# Designing a minibinder against an MqsR family toxin

The target is a type II toxin-antitoxin system MqsR family toxin from Exiguobacterium.

Target sequence: MVNDDNECSRSAKENAATSLVNKEVTSLEVFLEEIKTLIKSGKRRFVMRKDIRGHDYIHHLSNLGLTTIEEAWKEILQLESKHYFQGPEEDYKYQSQGKVIWVFKKNINETVTYIKLKIDPSSQQCVCLSFHEDYP

Starting binder sequence: QLALLRDESSEAYRQAKAAVLGGLRAAPQAGLAEASEDVRALFRLFSPSSRYRILRQGKDEERRRRAARGEPSSEEEEEQQQQQ

Modelled complex:
């Protein structure tokens, strides 16, 4: 009776832990597949306006040794699970959207690059919110 | 290997800048992605501020060329790409 209770409880804990890990891996892999499909179909938006520091996308691309938004999208298409850094997290400006923000870090021309992405629920576009050298 | 291209009055700087601007002109949409690796490497040898100025100059020159031909700006072309 006690052994059966302990084994049942331990088995439930192991199943729950395994299920949680599988859910997280599936979520990241699903996101990566979805953004690549959206990018290739042209359902994509690169934020071009100046950021709060006054730097536009040309400034960030030039820092990374890139010259066009298309080059940035080609780098984003190369993202893999190993580039994962953070997320999913809430967009603090649109908290009703839920946890939609994903952050990746990838070396581009020997520079660690911070890449922040979301799938906008209303437009169903992959939005690149940040694409710049990583700050310490 | 070339040192960083810092002296804007040097012949090396001028030749490298001309090569980069030539690559940008040849493929305005693709940028240097369609240029030779030598040209891409030259661009990366510039300081960050020089890269920004060169890239901005290339975009301004393309805007002027398109206006002279009655064509949409490069911003409109990039927006069209974002719709694909």
């Amino acid at each position: 009776m006690v052994n059966d209770d302990n084994e049942c409880s331990r088995s439930a804990k192991e199943n729950a832990a395994t299920s949680l890990v599988n859910k997280e891996v599936t979520s990241l892999e699903v996101f990566l597949e979805e953004i690549k499909t959206l990018i290739k179909s042209g359902k994509r938006r690169f934020v071009m306006r100046k950021d709060i520091r006054g730097h536009d996308y040309i400034h960030h691309l030039s820092n990374l040794g890139l010259t066009t938004i298309e080059e940035a999208w080609k780098e984003i298409l190369q993202l893999e699970s190993k580039h994962y850094f953070q997320g999913p997290e809430e967009d603090y400006k649109y908290q009703s959207q839920g946890k939609v923000i994903w952050v990746f870090k990838k070396n581009i021309n020997e520079t660690v690059t911070y890449i922040k992405l979301k799938i906008d629920p209303s437009s169903q576009q992959c939005v690149c919110l940040s694409f710049h050298e990583d700050y310490p | 290997q070339l040192a960083l291209l810092r002296d804007e009055s040097s012949e090396a700087y001028r030749q490298a800048k001309a090569a980069v601007l030539g690559g940008l002109r040849a493929a305005p949409q693709a940028g240097l992605a369609e240029a030779s690796e030598d040209v891409r490497a030259l661009f990366r040898l510039f300081s960050p501020s020089s890269r920004y100025r060169i890239l901005r100059q290339g975009k301004d020159e393309e805007r002027r060329r398109r206006a002279a031909r009655g064509e949409p700006s490069s911003e409109e072309e990039e927006e069209q790409q974002q719709q694909q």

Every structure and binding outcome here is computed; none comes from a measurement.

## Q29E/Y52F/Q83F

In the starting binder, Gln29 grazes target Thr68 and Glu70, Tyr52 rests against target Ile58 and His59, and Gln83 has no lasting contact. Judged against this design, Q29E/Y52F/Q83F confers greatly diminished predicted binding.

The mutant cannot be placed reliably on the target. A new negative charge near target Glu70 or the missing tyrosine hydroxyl could matter, but no substitution can be singled out. The starting sequence remains the working design.

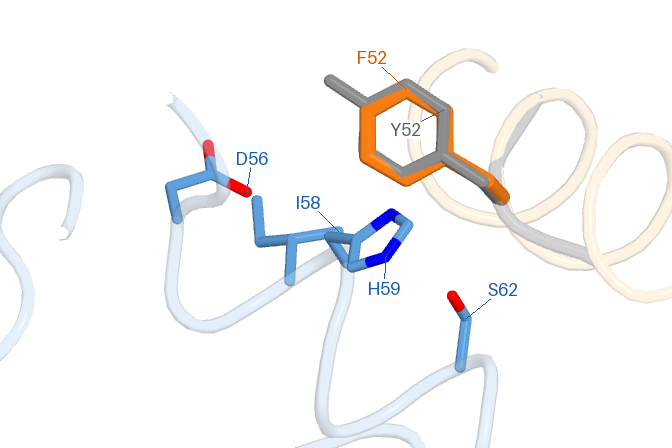
Y52F laid onto the earlier pose near target Asp56, Ile58, His59 and Ser62, with the old side chain gray, the new one orange and target residues blue. Each close-up shows one of several predicted models, with close polar atoms joined by dashes; the text follows the consensus of the predictions, so the two can differ.

## R25L

Binder Arg25, in helix 2, makes no consistent contact with the target. The R25L mutant's predicted affinity rises above that of the working design, and the substitution is kept.

Leu25 does not engage the target either. Elsewhere, binder Phe43 reaches target Ser62, and binder Lys59 hydrogen-bonds to the backbone of target Thr67. Any benefit is presumably indirect, perhaps through the binder's own packing.

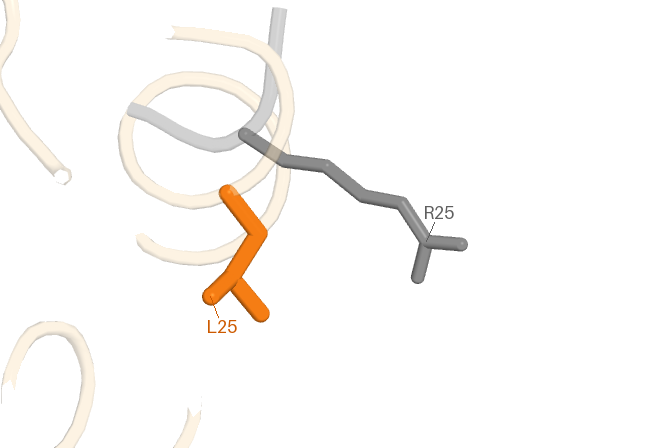
R25L, with no target residue close enough to draw.

## E11G/A35P/Q80E

Binder Glu11 in helix 2, Ala35 in a loop and Gln80 in helix 5 all lack regular target contacts. The prediction for E11G/A35P/Q80E is favorable, and all three enter the working design.

Only Pro35 reaches the target, brushing Thr67 and Thr68. The pose shifts: binder Leu32 leaves target Thr67, while binder Ala33 and Glu34 settle against target Glu70 and Glu71, respectively, despite the like charges of Glu34 and Glu71. Proline restricts the backbone and may reshape this loop, but its effect is not isolated.

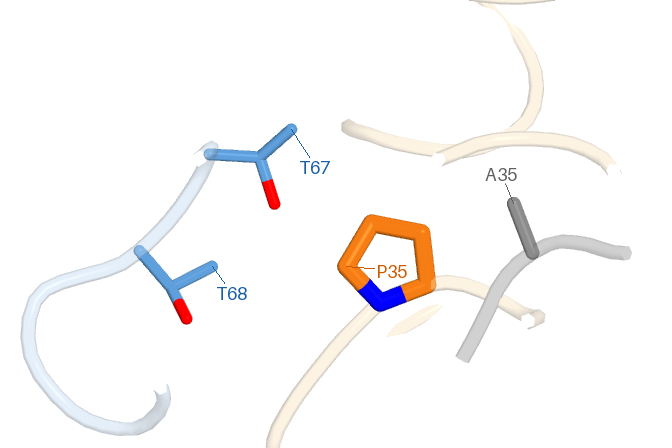
A35P beside target Thr67 and Thr68.

## F43Q

Binder Phe43, in helix 3, lies across the target loop formed by Gly65, Leu66 and Thr67. Per the model, binding after F43Q moves sharply downward, so phenylalanine stays.

No dependable bound arrangement emerges. A flat, nonpolar ring can cover the backbone exposed around a glycine, and flexible, polar glutamine probably cannot supply the same fit.

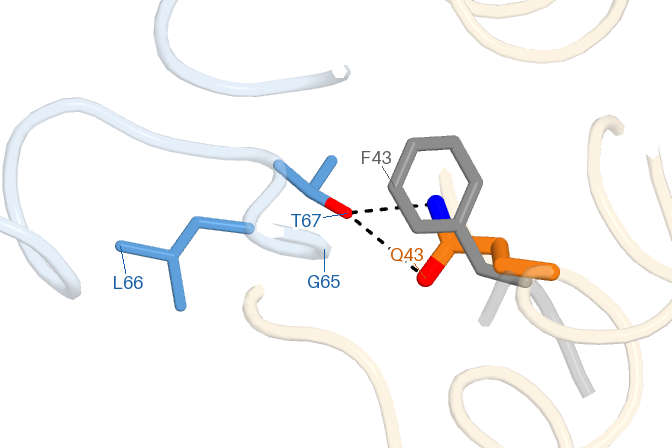
F43Q at target Gly65, Leu66 and Thr67.

## A33D

Binder Ala33 sits in a loop against target Glu70. Judged against the working design, A33D confers essentially no change in predicted binding and is not adopted.

Asp33 keeps the contact but brings negative charges together. Meanwhile, binder Glu34 is no longer close to the charge of target Glu71. One repulsion may simply replace another, or water may screen both.

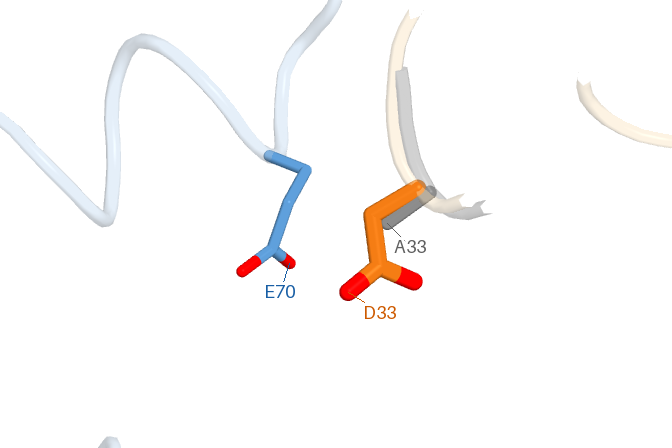
A33D next to target Glu70.

## L24M/R51W/E78I

Binder Leu24 leans on target Thr67. Binder Arg51, in helix 4, hydrogen-bonds to the backbone of target Ser62 and also touches Gly65, while binder Glu78 skims target Arg45 and Met48. The modelled affinity of L24M/R51W/E78I sinks far below that of the working design, which is retained.

Met24 and Ile78 hold no lasting contacts. Trp51 meets target Ser62 and Asn63 without the hydrogen bond, and the pose shifts, taking binder Phe43 off target Leu66. Arginine suits the free backbone carbonyls at a helix end, so its loss may contribute, though the other substitutions could too.

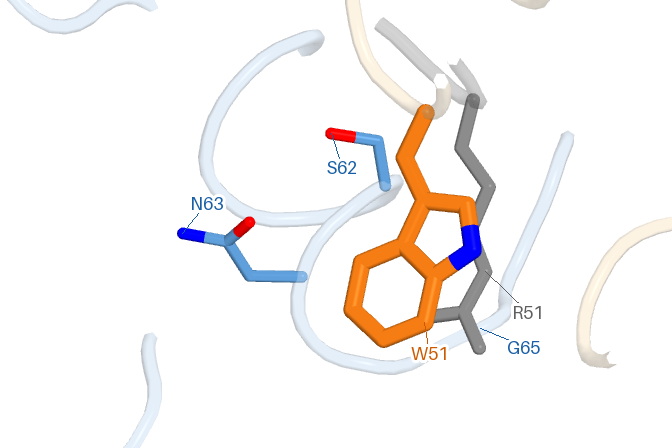
R51W near target Ser62, Asn63 and Gly65.

## L55Y

Binder Leu55, in helix 4, contacts target Ile58 and Thr67. L55Y has no appreciable predicted effect, and the working design keeps leucine.

Tyr55 preserves these contacts, adds target Ser62 and hydrogen-bonds to the backbone of target Thr67. Binder Phe43, however, loses target Leu66. The site evidently has room for a ring, but the new interactions may be offset by adjustments around it.

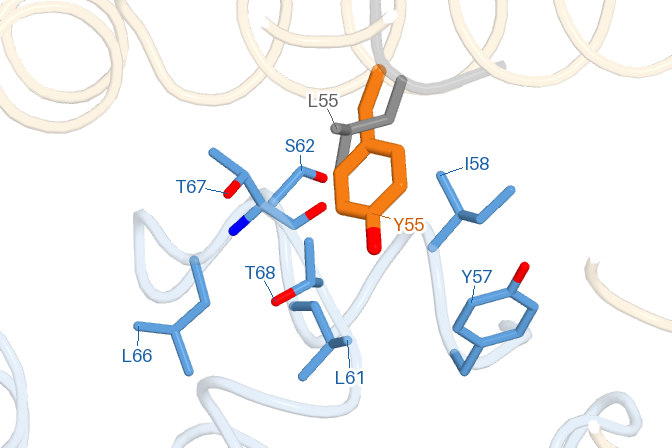
L55Y among target Tyr57, Ile58, Leu61, Ser62, Leu66, Thr67 and Thr68.

## S73P

Binder Ser73 lies in the loop before helix 5 and has no persistent target contact. Per the model, binding after S73P moves upward, and this mutant becomes the working design.

Pro73 also stays off the target, but the following helix engages. Binder Glu76 hydrogen-bonds to target Tyr57 and touches Ile69, and binder Glu80, introduced earlier, meets target Met48. Proline probably stiffens the linker in a way that presents helix 5 to this surface.

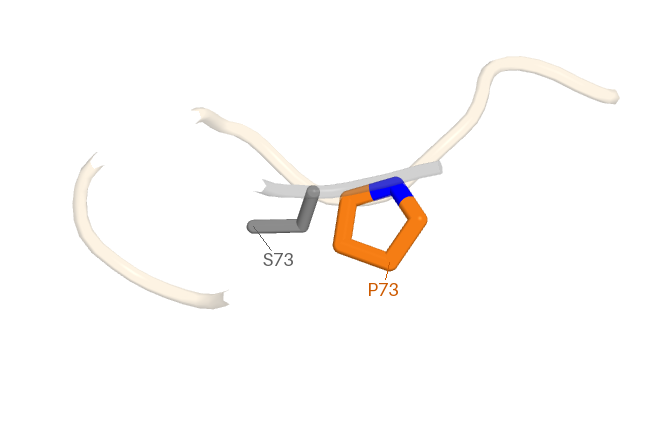
S73P, with no target residue within drawing range.

## K59H/E80D/Q83D

Binder Lys59 and Glu80 both hydrogen-bond to target Tyr57, with Lys59 also touching target Ile58 and Glu80 touching target Met48. Binder Gln83 hydrogen-bonds to the backbone of target Phe46 and Met48, and through its own backbone to target Arg49. Judged against the working design, K59H/E80D/Q83D confers diminished predicted binding and is set aside.

His59 preserves the lysine's contacts. Asp80 keeps target Met48 but loses Tyr57, as does the hydrogen bond from binder Glu76. Asp83 exchanges its former contacts for a salt bridge with target Arg49. Aspartate is shorter than the residues it replaces and lacks glutamine's hydrogen-bond donor, which may explain the loss, although the substitutions are not separated.

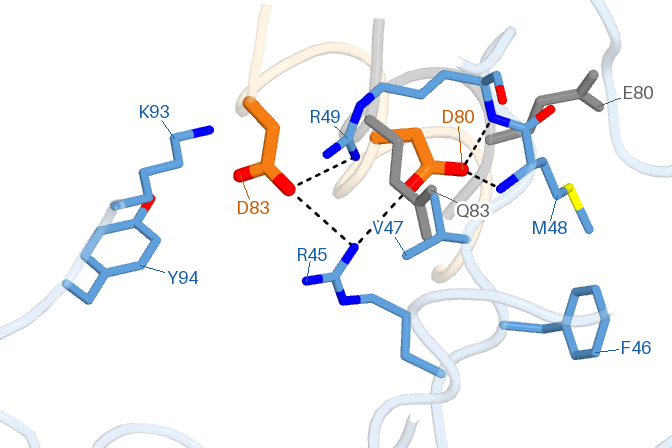
Q83D and E80D, with the old binder laid onto the new pose, near target Arg45 through Arg49, Lys93 and Tyr94.

## R51H

Binder Arg51 hydrogen-bonds to the backbone of target Ser62 and extends to Gly65. The R51H mutant's computed affinity falls below that of the working design, so arginine remains.

His51 keeps the hydrogen bond but loses target Gly65, and binder Phe43 and Pro35 lose target Leu66 and Thr67, respectively. The hydrogen bond alone thus seems insufficient. Arginine's reach or charge may matter, since Trp51 also missed Gly65.

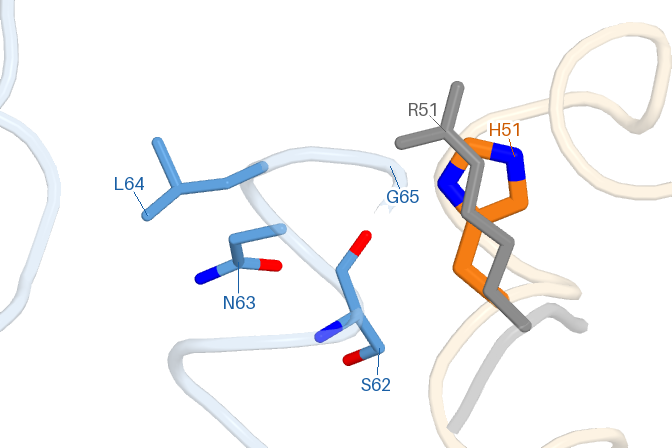
R51H beside target Ser62, Asn63, Leu64 and Gly65.

## F43H

The ring of binder Phe43 covers target Gly65, Leu66 and Thr67. The prediction for F43H is unfavorable, leaving the working design unchanged.

His43 touches only Thr67, and binder Pro35 loses that same target residue. Histidine retains a flat ring, which may be why it fares less badly than glutamine, but it appears too small or polar to cover the loop.

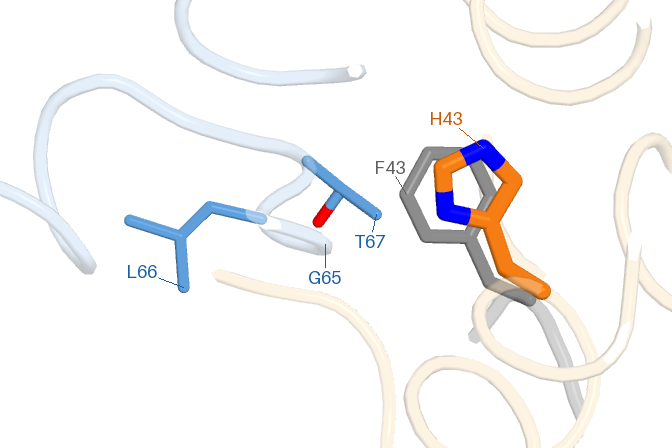
F43H against target Gly65, Leu66 and Thr67.

## L55K

Binder Leu55 now nestles among target Ile58, Ser62 and Thr67. Per the model, binding after L55K moves steeply downward, and the mutant is dropped.

The complex has no trustworthy predicted arrangement. Because the larger tyrosine is tolerated, size is an unlikely cause. More probably, lysine's charge must shed water in a largely nonpolar site with no partner to compensate.

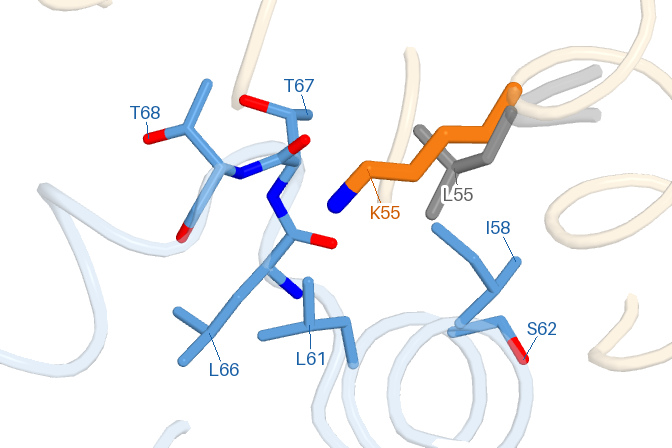
L55K laid onto the earlier pose among target Ile58, Leu61, Ser62, Leu66, Thr67 and Thr68.

## E34V/P48L/E80R

Binder Glu34 forms a salt bridge with target Lys74 while lying against target Glu71. Binder Pro48 lightly contacts target Ser62 and Asn63, and binder Glu80 engages target Met48 and Tyr57. Judged against the working design, E34V/P48L/E80R confers much weaker predicted binding and is not carried forward.

The model cannot settle on a credible complex. Valine cannot form the salt bridge, leucine may alter helix 4, and arginine reverses a charge near target Arg45 and Arg49. Any of these could be responsible.

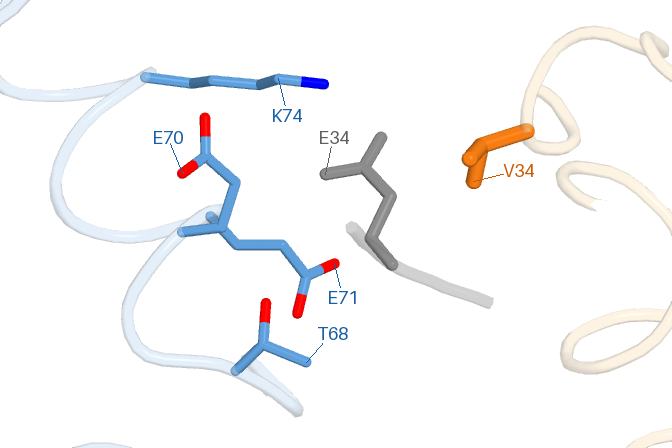
E34V laid onto the earlier pose near target Thr68, Glu70, Glu71 and Lys74.

## R56L

Binder Arg56, in helix 4, forms a salt bridge with target Asp56 and touches target Ile58. The R56L mutant's predicted affinity stays about level with the working design, which keeps arginine.

Leu56 gives up the salt bridge but retains Ile58. The ion pair apparently adds little, as is common where water competes for both charges, or leucine's nonpolar contact makes up for it.

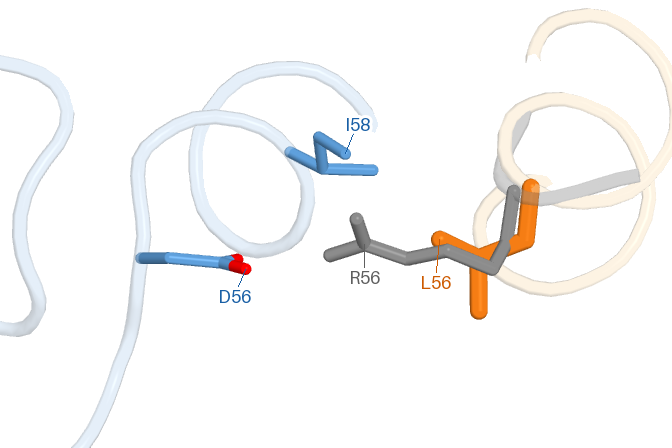
R56L near target Asp56 and Ile58.

## D38E

Binder Asp38, in helix 3, has no sustained contact with the target. D38E is predicted to have essentially no effect and is not retained.

Glu38 likewise stays clear, as might be expected of a conservative substitution outside the interface. Binder Glu79 gains a salt bridge with target Arg45, but without an overall benefit.

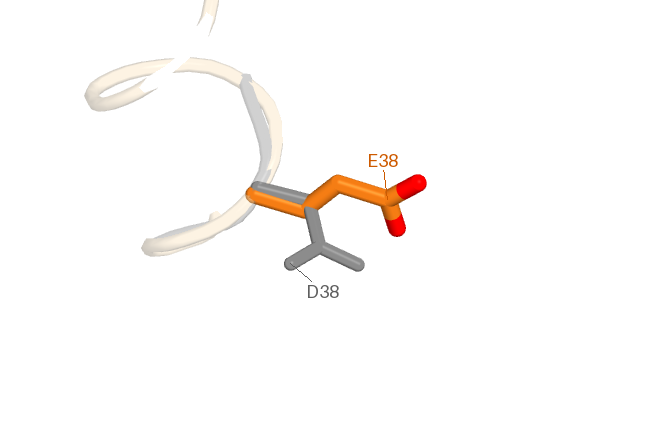
D38E, with no target residue near enough to show.

## F43L

Binder Phe43 spans the target loop from Gly65 to Thr67. Per the model, binding after F43L moves downward, and phenylalanine is kept.

Leu43 only grazes target Thr67. New hydrogen bonds elsewhere, including one from binder Arg51 to the backbone of target Asn63, do not make up the difference. Hydrophobicity alone seems inadequate here; the ring's breadth and shape probably count as well.

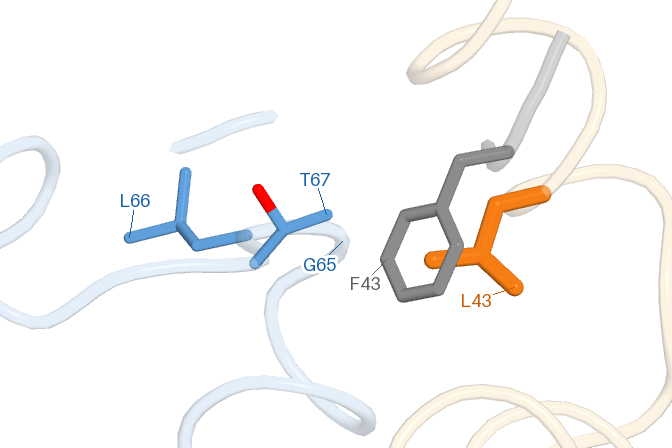
F43L at target Gly65, Leu66 and Thr67.

## F43E

This mutant again replaces binder Phe43, the residue over target Gly65, Leu66 and Thr67. Judged against the working design, F43E confers severely diminished predicted binding and is discarded.

Glu43 hydrogen-bonds to target Thr67 but leaves the rest of the loop, and binder Arg51 also loses target Gly65. The bond probably cannot repay the lost packing and the cost of bringing a charge into this site. Glutamate and glutamine, both polar and ringless, fare worst at this position.

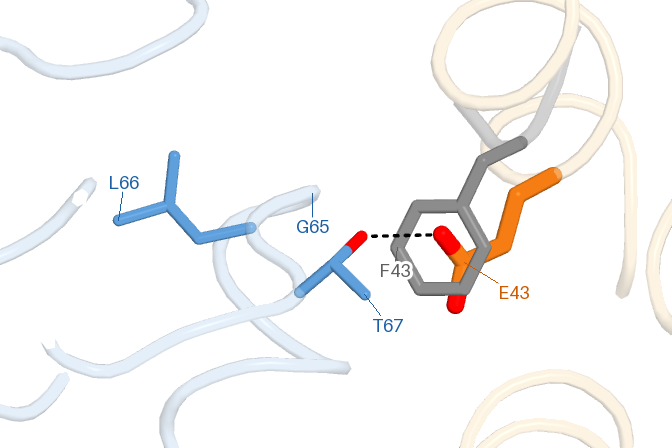
F43E near target Gly65, Leu66 and Thr67.

## L55F

Binder Leu55 fills the space between target Ile58, Ser62 and Thr67. The L55F mutant's computed affinity remains roughly level with the working design, so leucine stays.

Phe55 keeps those contacts and adds target Leu61. As with Tyr55, binder Phe43 loses target Leu66, and here binder Arg51 also loses target Gly65. Extra bulk seems to redistribute the packing without improving it.

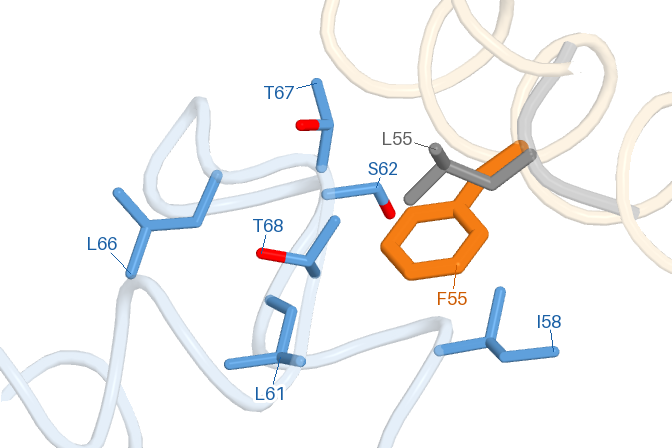
L55F among target Ile58, Leu61, Ser62, Leu66, Thr67 and Thr68.

## The resulting design and what the target favors

The best design carries E11G/R25L/A35P/S73P/Q80E. Its predicted binding is far better than the starting binder's, and its interface is modelled with confidence.

Final binder sequence: QLALLRDESSGAYRQAKAAVLGGLLAAPQAGLAEPSEDVRALFRLFSPSSRYRILRQGKDEERRRRAARGEPPSEEEEEEQQQQ

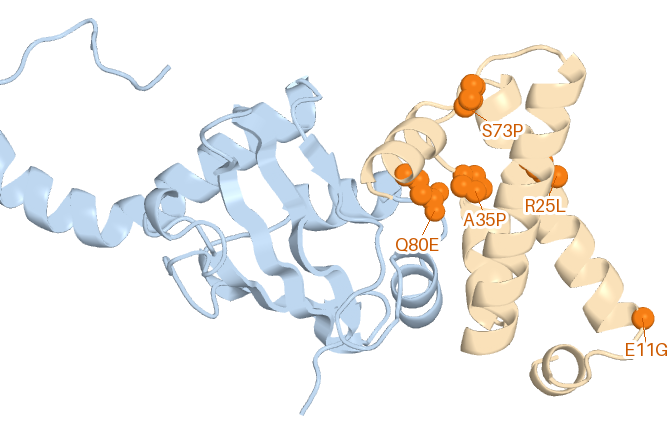
The whole final complex, with the target pale blue, the binder pale orange and side chains that differ from the start as orange spheres.

The predictions favor a nonpolar center against target Ile58, Ser62 and the Gly65 to Thr67 loop. Binder position 43 prefers phenylalanine to every replacement tried, and position 55 accepts leucine, phenylalanine or tyrosine. Beside them, position 51 favors arginine over histidine, whereas position 56 can touch target Ile58 with either arginine or leucine.

Around this center, binder Tyr52 contacts target Ile58 and His59, and binder Glu34 and Arg40 pair with target Lys74 and Glu71, respectively. In helix 5, the long polar side chains of Glu76, Glu80 and Gln83 engage target Tyr57, Met48 and nearby backbone. None of these roles is tested in isolation. Away from the interface, Leu25 and Pro73 each improve predicted binding, probably by shaping the binder.

The predictions argue against smaller or polar residues at binder position 43 and against lysine at 55. Less certainly, they discourage shortening the helix 5 contacts. An added hydrogen bond or salt bridge is not, by itself, a reason to expect tighter binding.